Side-chain edits in a minibinder for ribosomal protein uS19

A lone tryptophan sits in a loop of the binding site on small ribosomal subunit protein uS19 from Rhodopirellula baltica, near a helix bearing lysines and phenylalanines.

Target sequence: MSRSSKKGPFVDPKVFFKVQKAAETGSKEPIKTWARSCTIVPEFVNVTFMVHNGRQHIKVLVTEDMVGHKLGEFAPTRTFKGHGGKGKR

Starting sequence of the 89-residue minibinder: DLEIDKGDESEEQYEAIIEYFLRMLRKEEREARDPDFRQLYRDSFNLVAKEHRRAKREGLSFKETLTYLVQELLYRKNKLAAKKAREAQ

Predicted structure:
Amino acid sequence: MSRSSKKGPFVDPKVFFKVQKAAETGSKEPIKTWARSCTIVPEFVNVTFMVHNGRQHIKVLVTEDMVGHKLGEFAPTRTFKGHGGKGKR
Amino acid sequence: DLEIDKGDESEEQYEAIIEYFLRMLRKEEREARDPDFRQLYRDSFNLVAKEHRRAKREGLSFKETLTYLVQELLYRKNKLAAKKAREAQ
Repeated sequence: MSRSSKKGPFVDPKVFFKVQKAAETGSKEPIKTWARSCTIVPEFVNVTFMVHNGRQHIKVLVTEDMVGHKLGEFAPTRTFKGHGGKGKR
Repeated sequence: DLEIDKGDESEEQYEAIIEYFLRMLRKEEREARDPDFRQLYRDSFNLVAKEHRRAKREGLSFKETLTYLVQELLYRKNKLAAKKAREAQ
């Protein structure tokens, strides 16, 4: 089985499916996902995601400059400011 | 709190997504105005159908099959889109 010989950047097929379905129906609803390792592809531009950061879903509007990055880069874990994070105190 | 990367689905769910893509590609082919995109969708449908049948016959993972298919479909679509962008300049 050619599991790795045809790999490009990882694109989560469930995320891609949801984007395609939203485009088909004209839905502008944010797409809830846990797939932080999914690569952002041009098809995702102008789509709003709700990306889980381990505690909550973070709203992420994908722009052209984000293509090639991973969704999780825009919903950081453990970097949210509560009181013990990277503070400006 | 939800777990990070809660995305694993059964093989049956991945097969259902493959079947959705078959229907979507047929719809996109019927609705395409650009003949090159129409052909892309037709060729993409044939690829997905062929790999789906192969996976069923050979007992291959639908998750891995779908992951490969998504990458290949995106590659082909982006290649055509880049060609169209050059022609429009």

All structures and binding outcomes here are computed predictions, not measurements. Each mutant is made from the current lead, initially the starting design, and compared with it. Residues belong to the binder unless marked as the target's.

Should you prioritize D8Q when choosing which binders to make?

Prediction: No, binding is expected to fall. Loop residue Asp8 only grazes target Lys14, and the glutamine mutant cannot be placed reliably. Removing a negative charge near that lysine may cost some attraction.

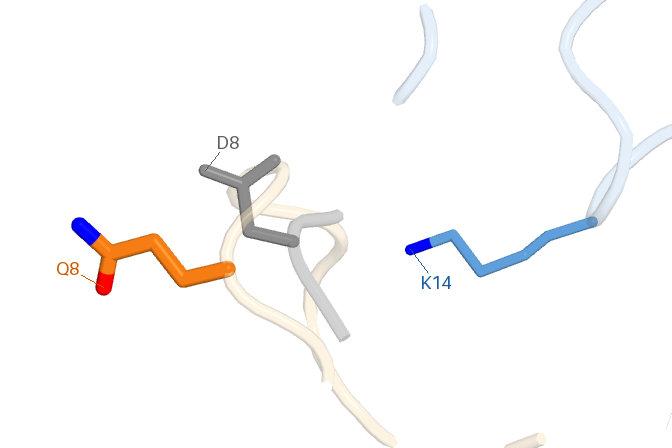
D8Q overlaid on the earlier pose near target Lys14, with the old side chain gray, the new one orange and target residues blue. Dashes in these pictures mark polar contacts in a single prediction; the discussion ignores those that don't recur across predictions.

Does K27R weaken or strengthen the association with the target?

Prediction: It weakens it. Lys27, in helix 1, makes marginal contact with target Glu24. Arginine keeps the positive charge, but the mutant's placement is uncertain, so contacts cannot explain the drop.

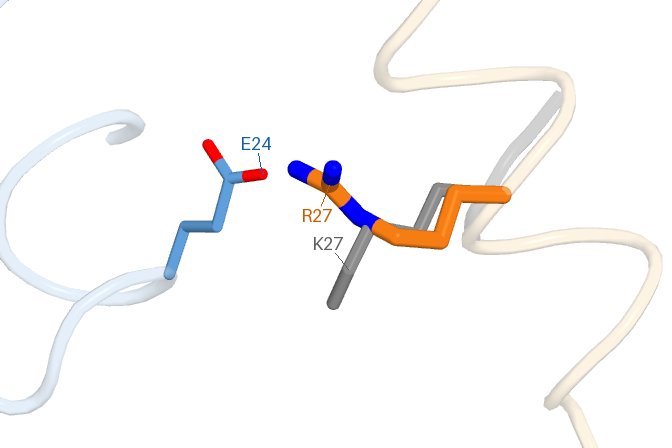
K27R overlaid on the earlier pose, with target Glu24.

What is the impact of D5N on binding strength?

Prediction: Binding strength decreases. Loop residue Asp5 brushes target Trp34 and Ala35. Asparagine is similar in size but neutral, which suggests that charge matters here, though there is no dependable pose to confirm it.

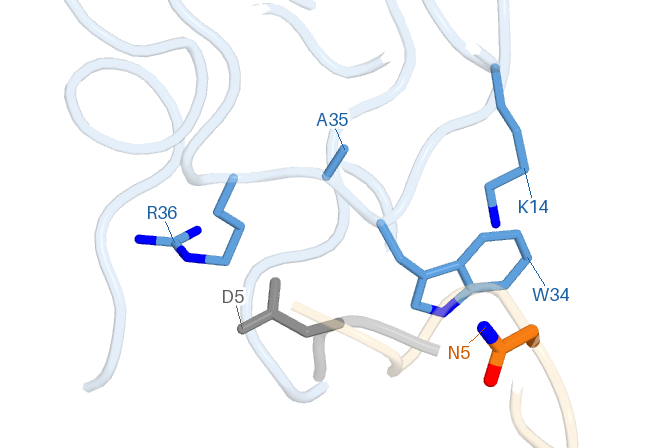
D5N overlaid on the earlier pose, with target Lys14, Trp34, Ala35 and Arg36.

Does K6E deserve priority?

Prediction: Yes, modelled binding rises sharply. Lys6, in the same loop, simply rests against target Trp34. Glutamate keeps that contact, forms a salt bridge with target Lys18, and hydrogen-bonds to target Thr33 and the backbone of target Trp34. The charge reversal probably turns repulsion into attraction and anchors the loop, where Leu2, Ile4 and Asp5 also gain contacts. K6E is carried forward.

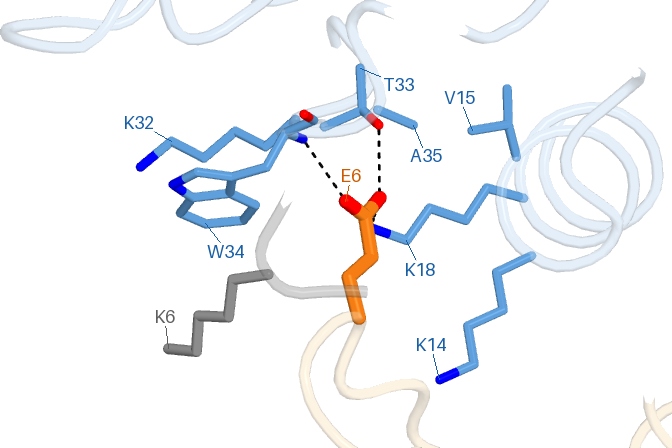
K6E in the new pose, with target residues including Lys18, Thr33 and Trp34.

Do E6D, F21V and K77L together weaken or strengthen the association?

Prediction: They weaken it. Aspartate preserves the main polar bonds of Glu6. In helix 1, Phe21 lies against target Phe16 and Phe17, whereas the smaller valine reaches only the latter. In helix 3, leucine gives up the faint contact of Lys77 with target Glu43. Lost aromatic packing may contribute, but no edit is isolated.

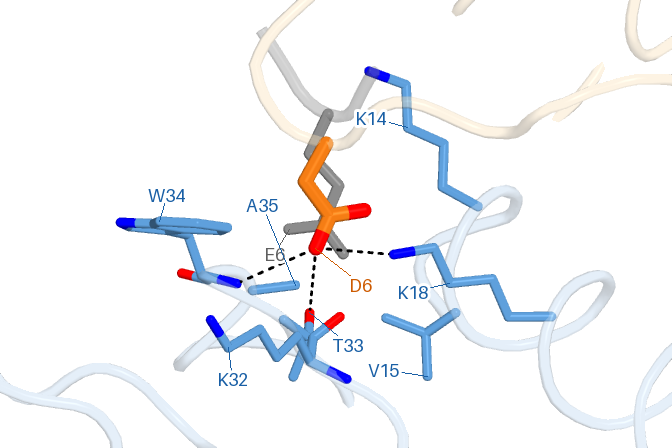
E6D, with target residues including Lys14, Lys18, Thr33 and Trp34.

How does Q13E affect binding strength?

Prediction: It decreases. Gln13, in helix 1, hydrogen-bonds to target Lys14. Glutamate might seem a natural partner for lysine, yet it holds no lasting contact. The binder shifts, and Leu2 and Ile4 lose packing.

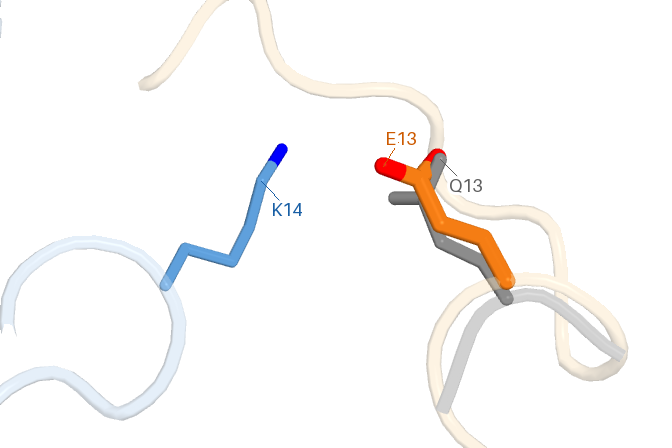
Q13E, with target Lys14.

Should you prioritize N78R?

Prediction: No, computed binding falls steeply. Asn78, in helix 3, has no stable partner, and arginine merely skims target Pro42. Meanwhile Ile4, Asp5 and Glu6 lose contacts, so accommodating the long side chain may disturb the loop's grip.

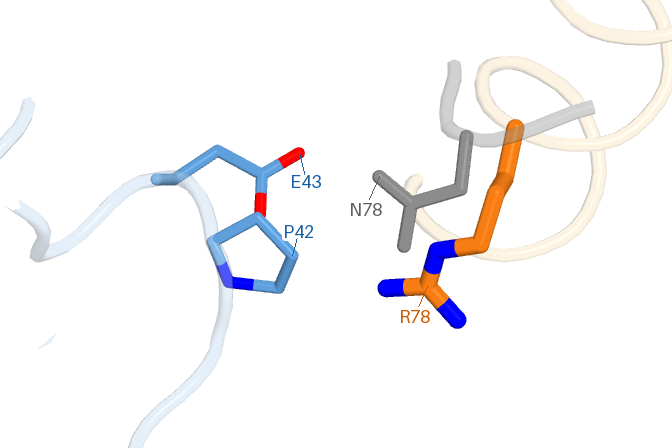
N78R, with target Pro42 and Glu43.

Does L66Y loosen or tighten the association?

Prediction: It loosens it greatly. Leu66, in helix 3, sits against target Pro13, and with tyrosine no reliable bound arrangement emerges. The larger, more polar ring plausibly fits this spot poorly.

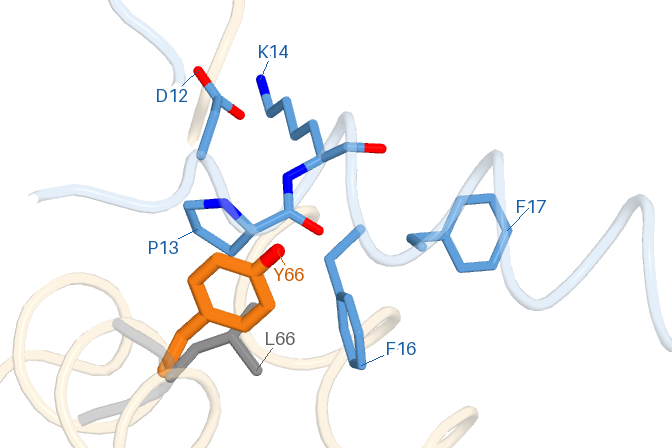
L66Y overlaid on the earlier pose, with target residues including Pro13, Phe16 and Phe17.

What does L73F do to binding strength?

Prediction: Binding strength increases greatly. Leu73, in helix 3, makes no consistent contact, but phenylalanine reaches target Phe16, probably burying more nonpolar surface. Glu9 gains a salt bridge to target Lys14 and Leu66 meets target Phe17, although Phe21 leaves target Phe16. L73F joins K6E in the current lead.

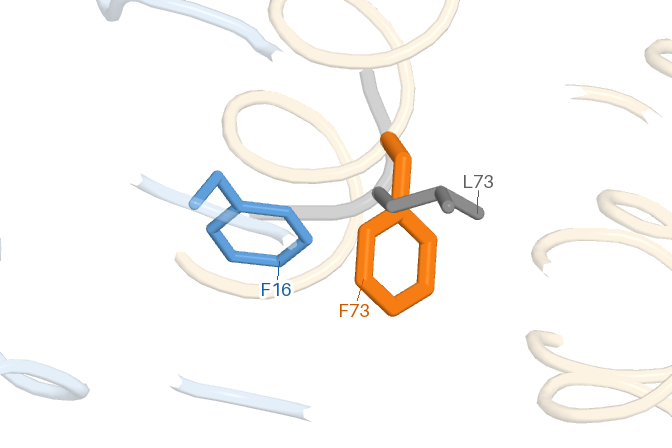
L73F, with target Phe16.

Do K27R, Q71N and N78H together weaken or strengthen the association?

Prediction: They strengthen it. Arg27 turns a marginal contact with target Glu24 into a salt bridge. In helix 3, Gln71 hydrogen-bonds to the target backbone at Pro9, while the shorter asparagine does so at Val11. Unlike Asn78, histidine nestles against target Val41, Pro42 and Glu43, hydrogen-bonding to the last. All three edits are kept, but none can take the credit alone, and K27R by itself was unfavorable in the starting design.

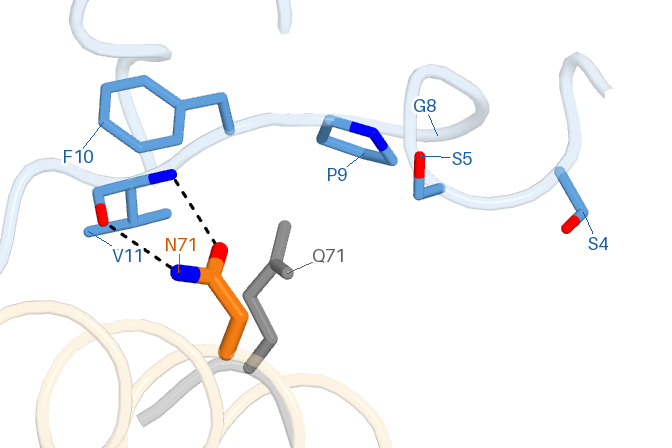
Q71N, with target residues including Pro9, Phe10 and Val11.

Is Q13W a mutant to prioritize?

Prediction: No, binding is expected to fall. Tryptophan still leans on target Lys14 but loses the hydrogen bond of Gln13, as its ring has no oxygen to accept one. Since glutamate also lost this bond, it may be worth preserving.

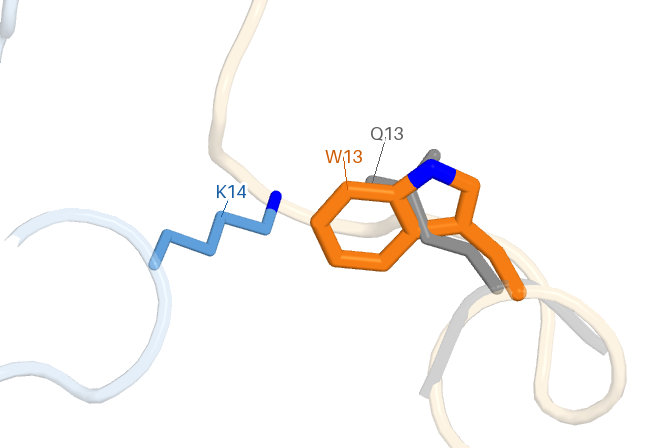
Q13W, with target Lys14.

Is the association weaker or stronger with L2E?

Prediction: It is weaker. Loop residue Leu2 lies along target Lys21 and makes a backbone hydrogen bond to it. Glutamate keeps neither contact, and Ile4 parts from target Phe17 and Lys18. Nonpolar packing seems more useful here than extra negative charge.

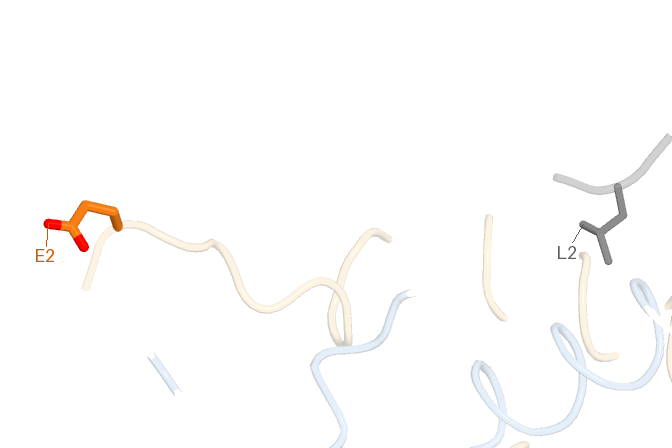
L2E, with the old binder overlaid on the new pose and no target residue close enough to draw.

What is the combined impact of G7P, I17L and H78R?

Prediction: Binding strength decreases sharply. Gly7 has no regular partner, and proline, which restricts the loop's backbone, only grazes target Lys14. In helix 1, Ile17 touches target Lys14 and Phe17, but leucine keeps only the latter. Arg78 forms a salt bridge with target Glu43 yet loses histidine's packing against target Val41 and Glu43. Arginine fared badly here before, though any of these edits could contribute.

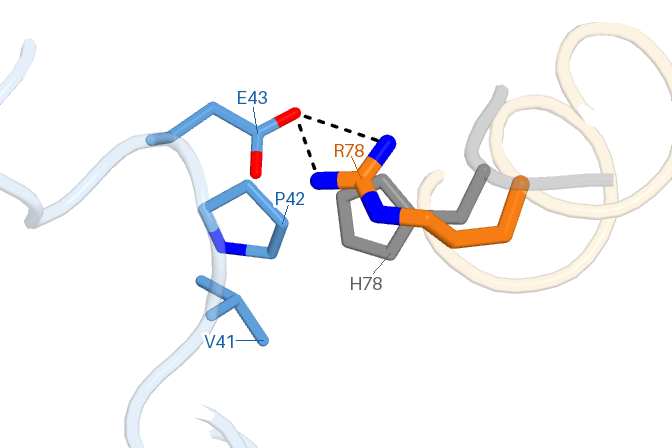
H78R, with target Val41, Pro42 and Glu43.

Should T67V move up your list of binders to make?

Prediction: There is no particular reason, as modelled binding is about unchanged. Thr67, in helix 3, contacts target Phe10 and Pro13, while the similarly shaped valine keeps only the proline. The hydroxyl appears to matter little. The current lead retains threonine.

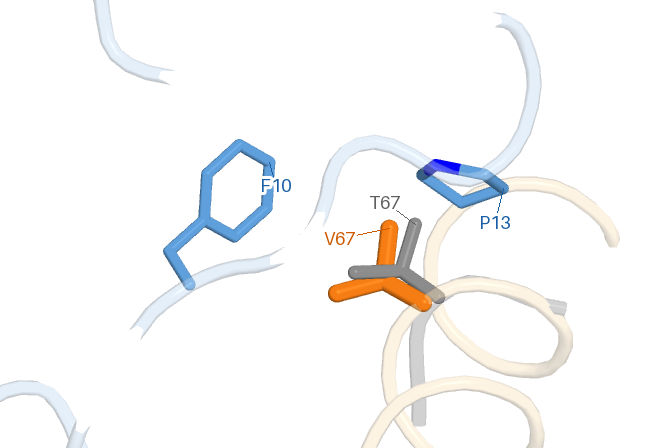
T67V, with target Phe10 and Pro13.

Do E6R, V70M and L74W together weaken or strengthen the association?

Prediction: They weaken it severely. Arg6 retains only packing against target Trp34, losing glutamate's salt bridge and hydrogen bonds. In helix 3, Met70 adds target Val11 to valine's contacts, while Trp74 trades leucine's contact with target Val11 for target Val41 and a hydrogen bond to target Glu43. The binder shifts and Ile4 loses packing. Charge reversal, added bulk or both may be responsible.

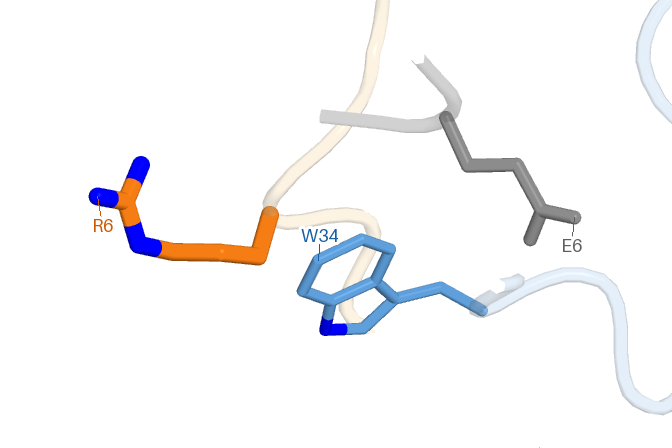
E6R in the new pose, with target Trp34.

How do E6R, D8E and T67I together affect binding strength?

Prediction: It decreases. Arg6 again touches only target Trp34, and Glu8 lacks the backbone hydrogen bond that Asp8 now makes to target Lys14. Ile67 keeps threonine's partners, so the loop edits are the likelier cause, though neither is isolated.

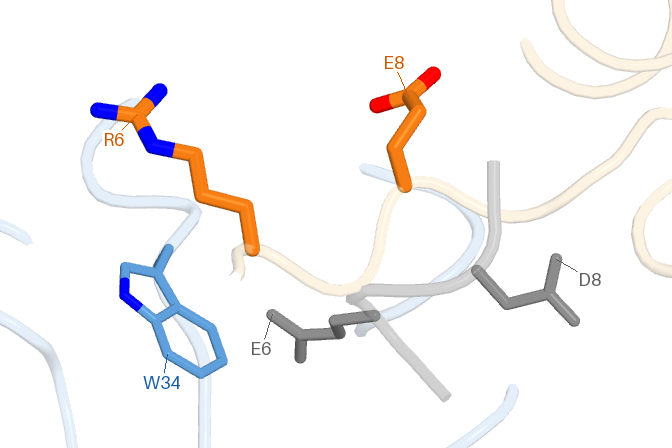
E6R and D8E in the new pose, with target Trp34.

Should you prioritize the combination of I4E, E6H and R27N?

Prediction: No, computed binding falls a long way. Ile4 fits against target Lys14, Phe17, Lys18 and Lys21, whereas glutamate only brushes target Trp34. His6 holds none of the contacts of Glu6, and Asn27 loses the salt bridge to target Glu24. The binder changes position, plausibly because nonpolar and charged anchors disappear together.

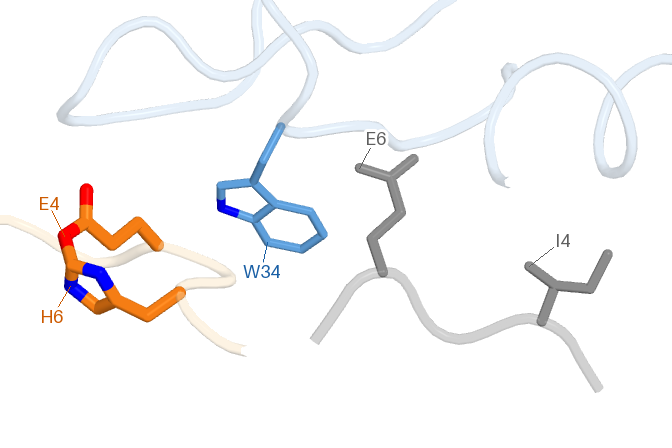
E6H and I4E in the new pose, with target Trp34.

Does E6R alone weaken or strengthen the association?

Prediction: It weakens it. Glutamate's bonds to target Lys18, Thr33 and Trp34 vanish, arginine finds no lasting partner, and the binder shifts. Together with K6E, this suggests that a positive charge is poorly suited to the space beside target Lys18.

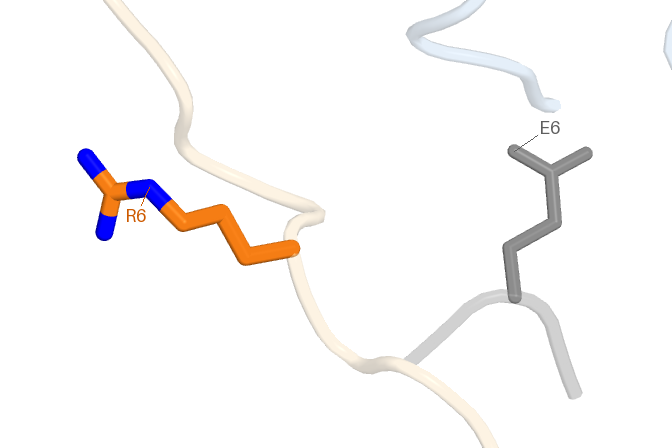
E6R, with the old binder overlaid on the new pose and no target residue near enough to show.

The best design of the series carries K6E, K27R, Q71N, L73F and N78H. It is predicted to bind far better than the start, and its interface is modelled with confidence.

Final sequence: DLEIDEGDESEEQYEAIIEYFLRMLRREEREARDPDFRQLYRDSFNLVAKEHRRAKREGLSFKETLTYLVNEFLYRKHKLAAKKAREAQ

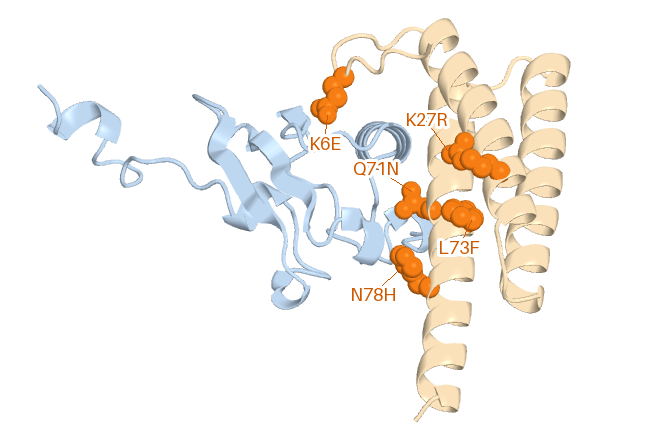
The whole final complex, with the target pale blue, the binder pale orange and the side chains that differ from the start as orange spheres.

Against this target, the predictions favor an acidic N-terminal loop with nonpolar anchors. Glutamate at position 6 has the clearest support, engaging target Lys18, Thr33 and Trp34. Asp5 and Asp8 are preferred to the neutral amides tried, while Leu2 and Ile4 supply packing along the target's helix. In helix 1, the favored design uses Gln13 to hydrogen-bond to target Lys14, and Ile17, Tyr20 and Phe21 to cover target Phe17.

In helix 3, the predictions favor aliphatic Leu66, Val70 and Leu74 over the target's patch of Val11, Pro13 and Phe16. They strongly favor phenylalanine at position 73, although its contact with target Phe16 is not evident in the final complex. Position 67 accepts threonine or valine. Arg27, Asn71 and His78 are supported as a set, making polar contacts with target Glu24, the backbone of target Val11 and target Glu43.

The predictions disfavor a positive charge at position 6, glutamate at 2, glutamate or tryptophan at 13, tyrosine at 66 and arginine at 78. Complementary charge alone appears insufficient, so choose side chains that can reach a partner while leaving the loop's contacts in place.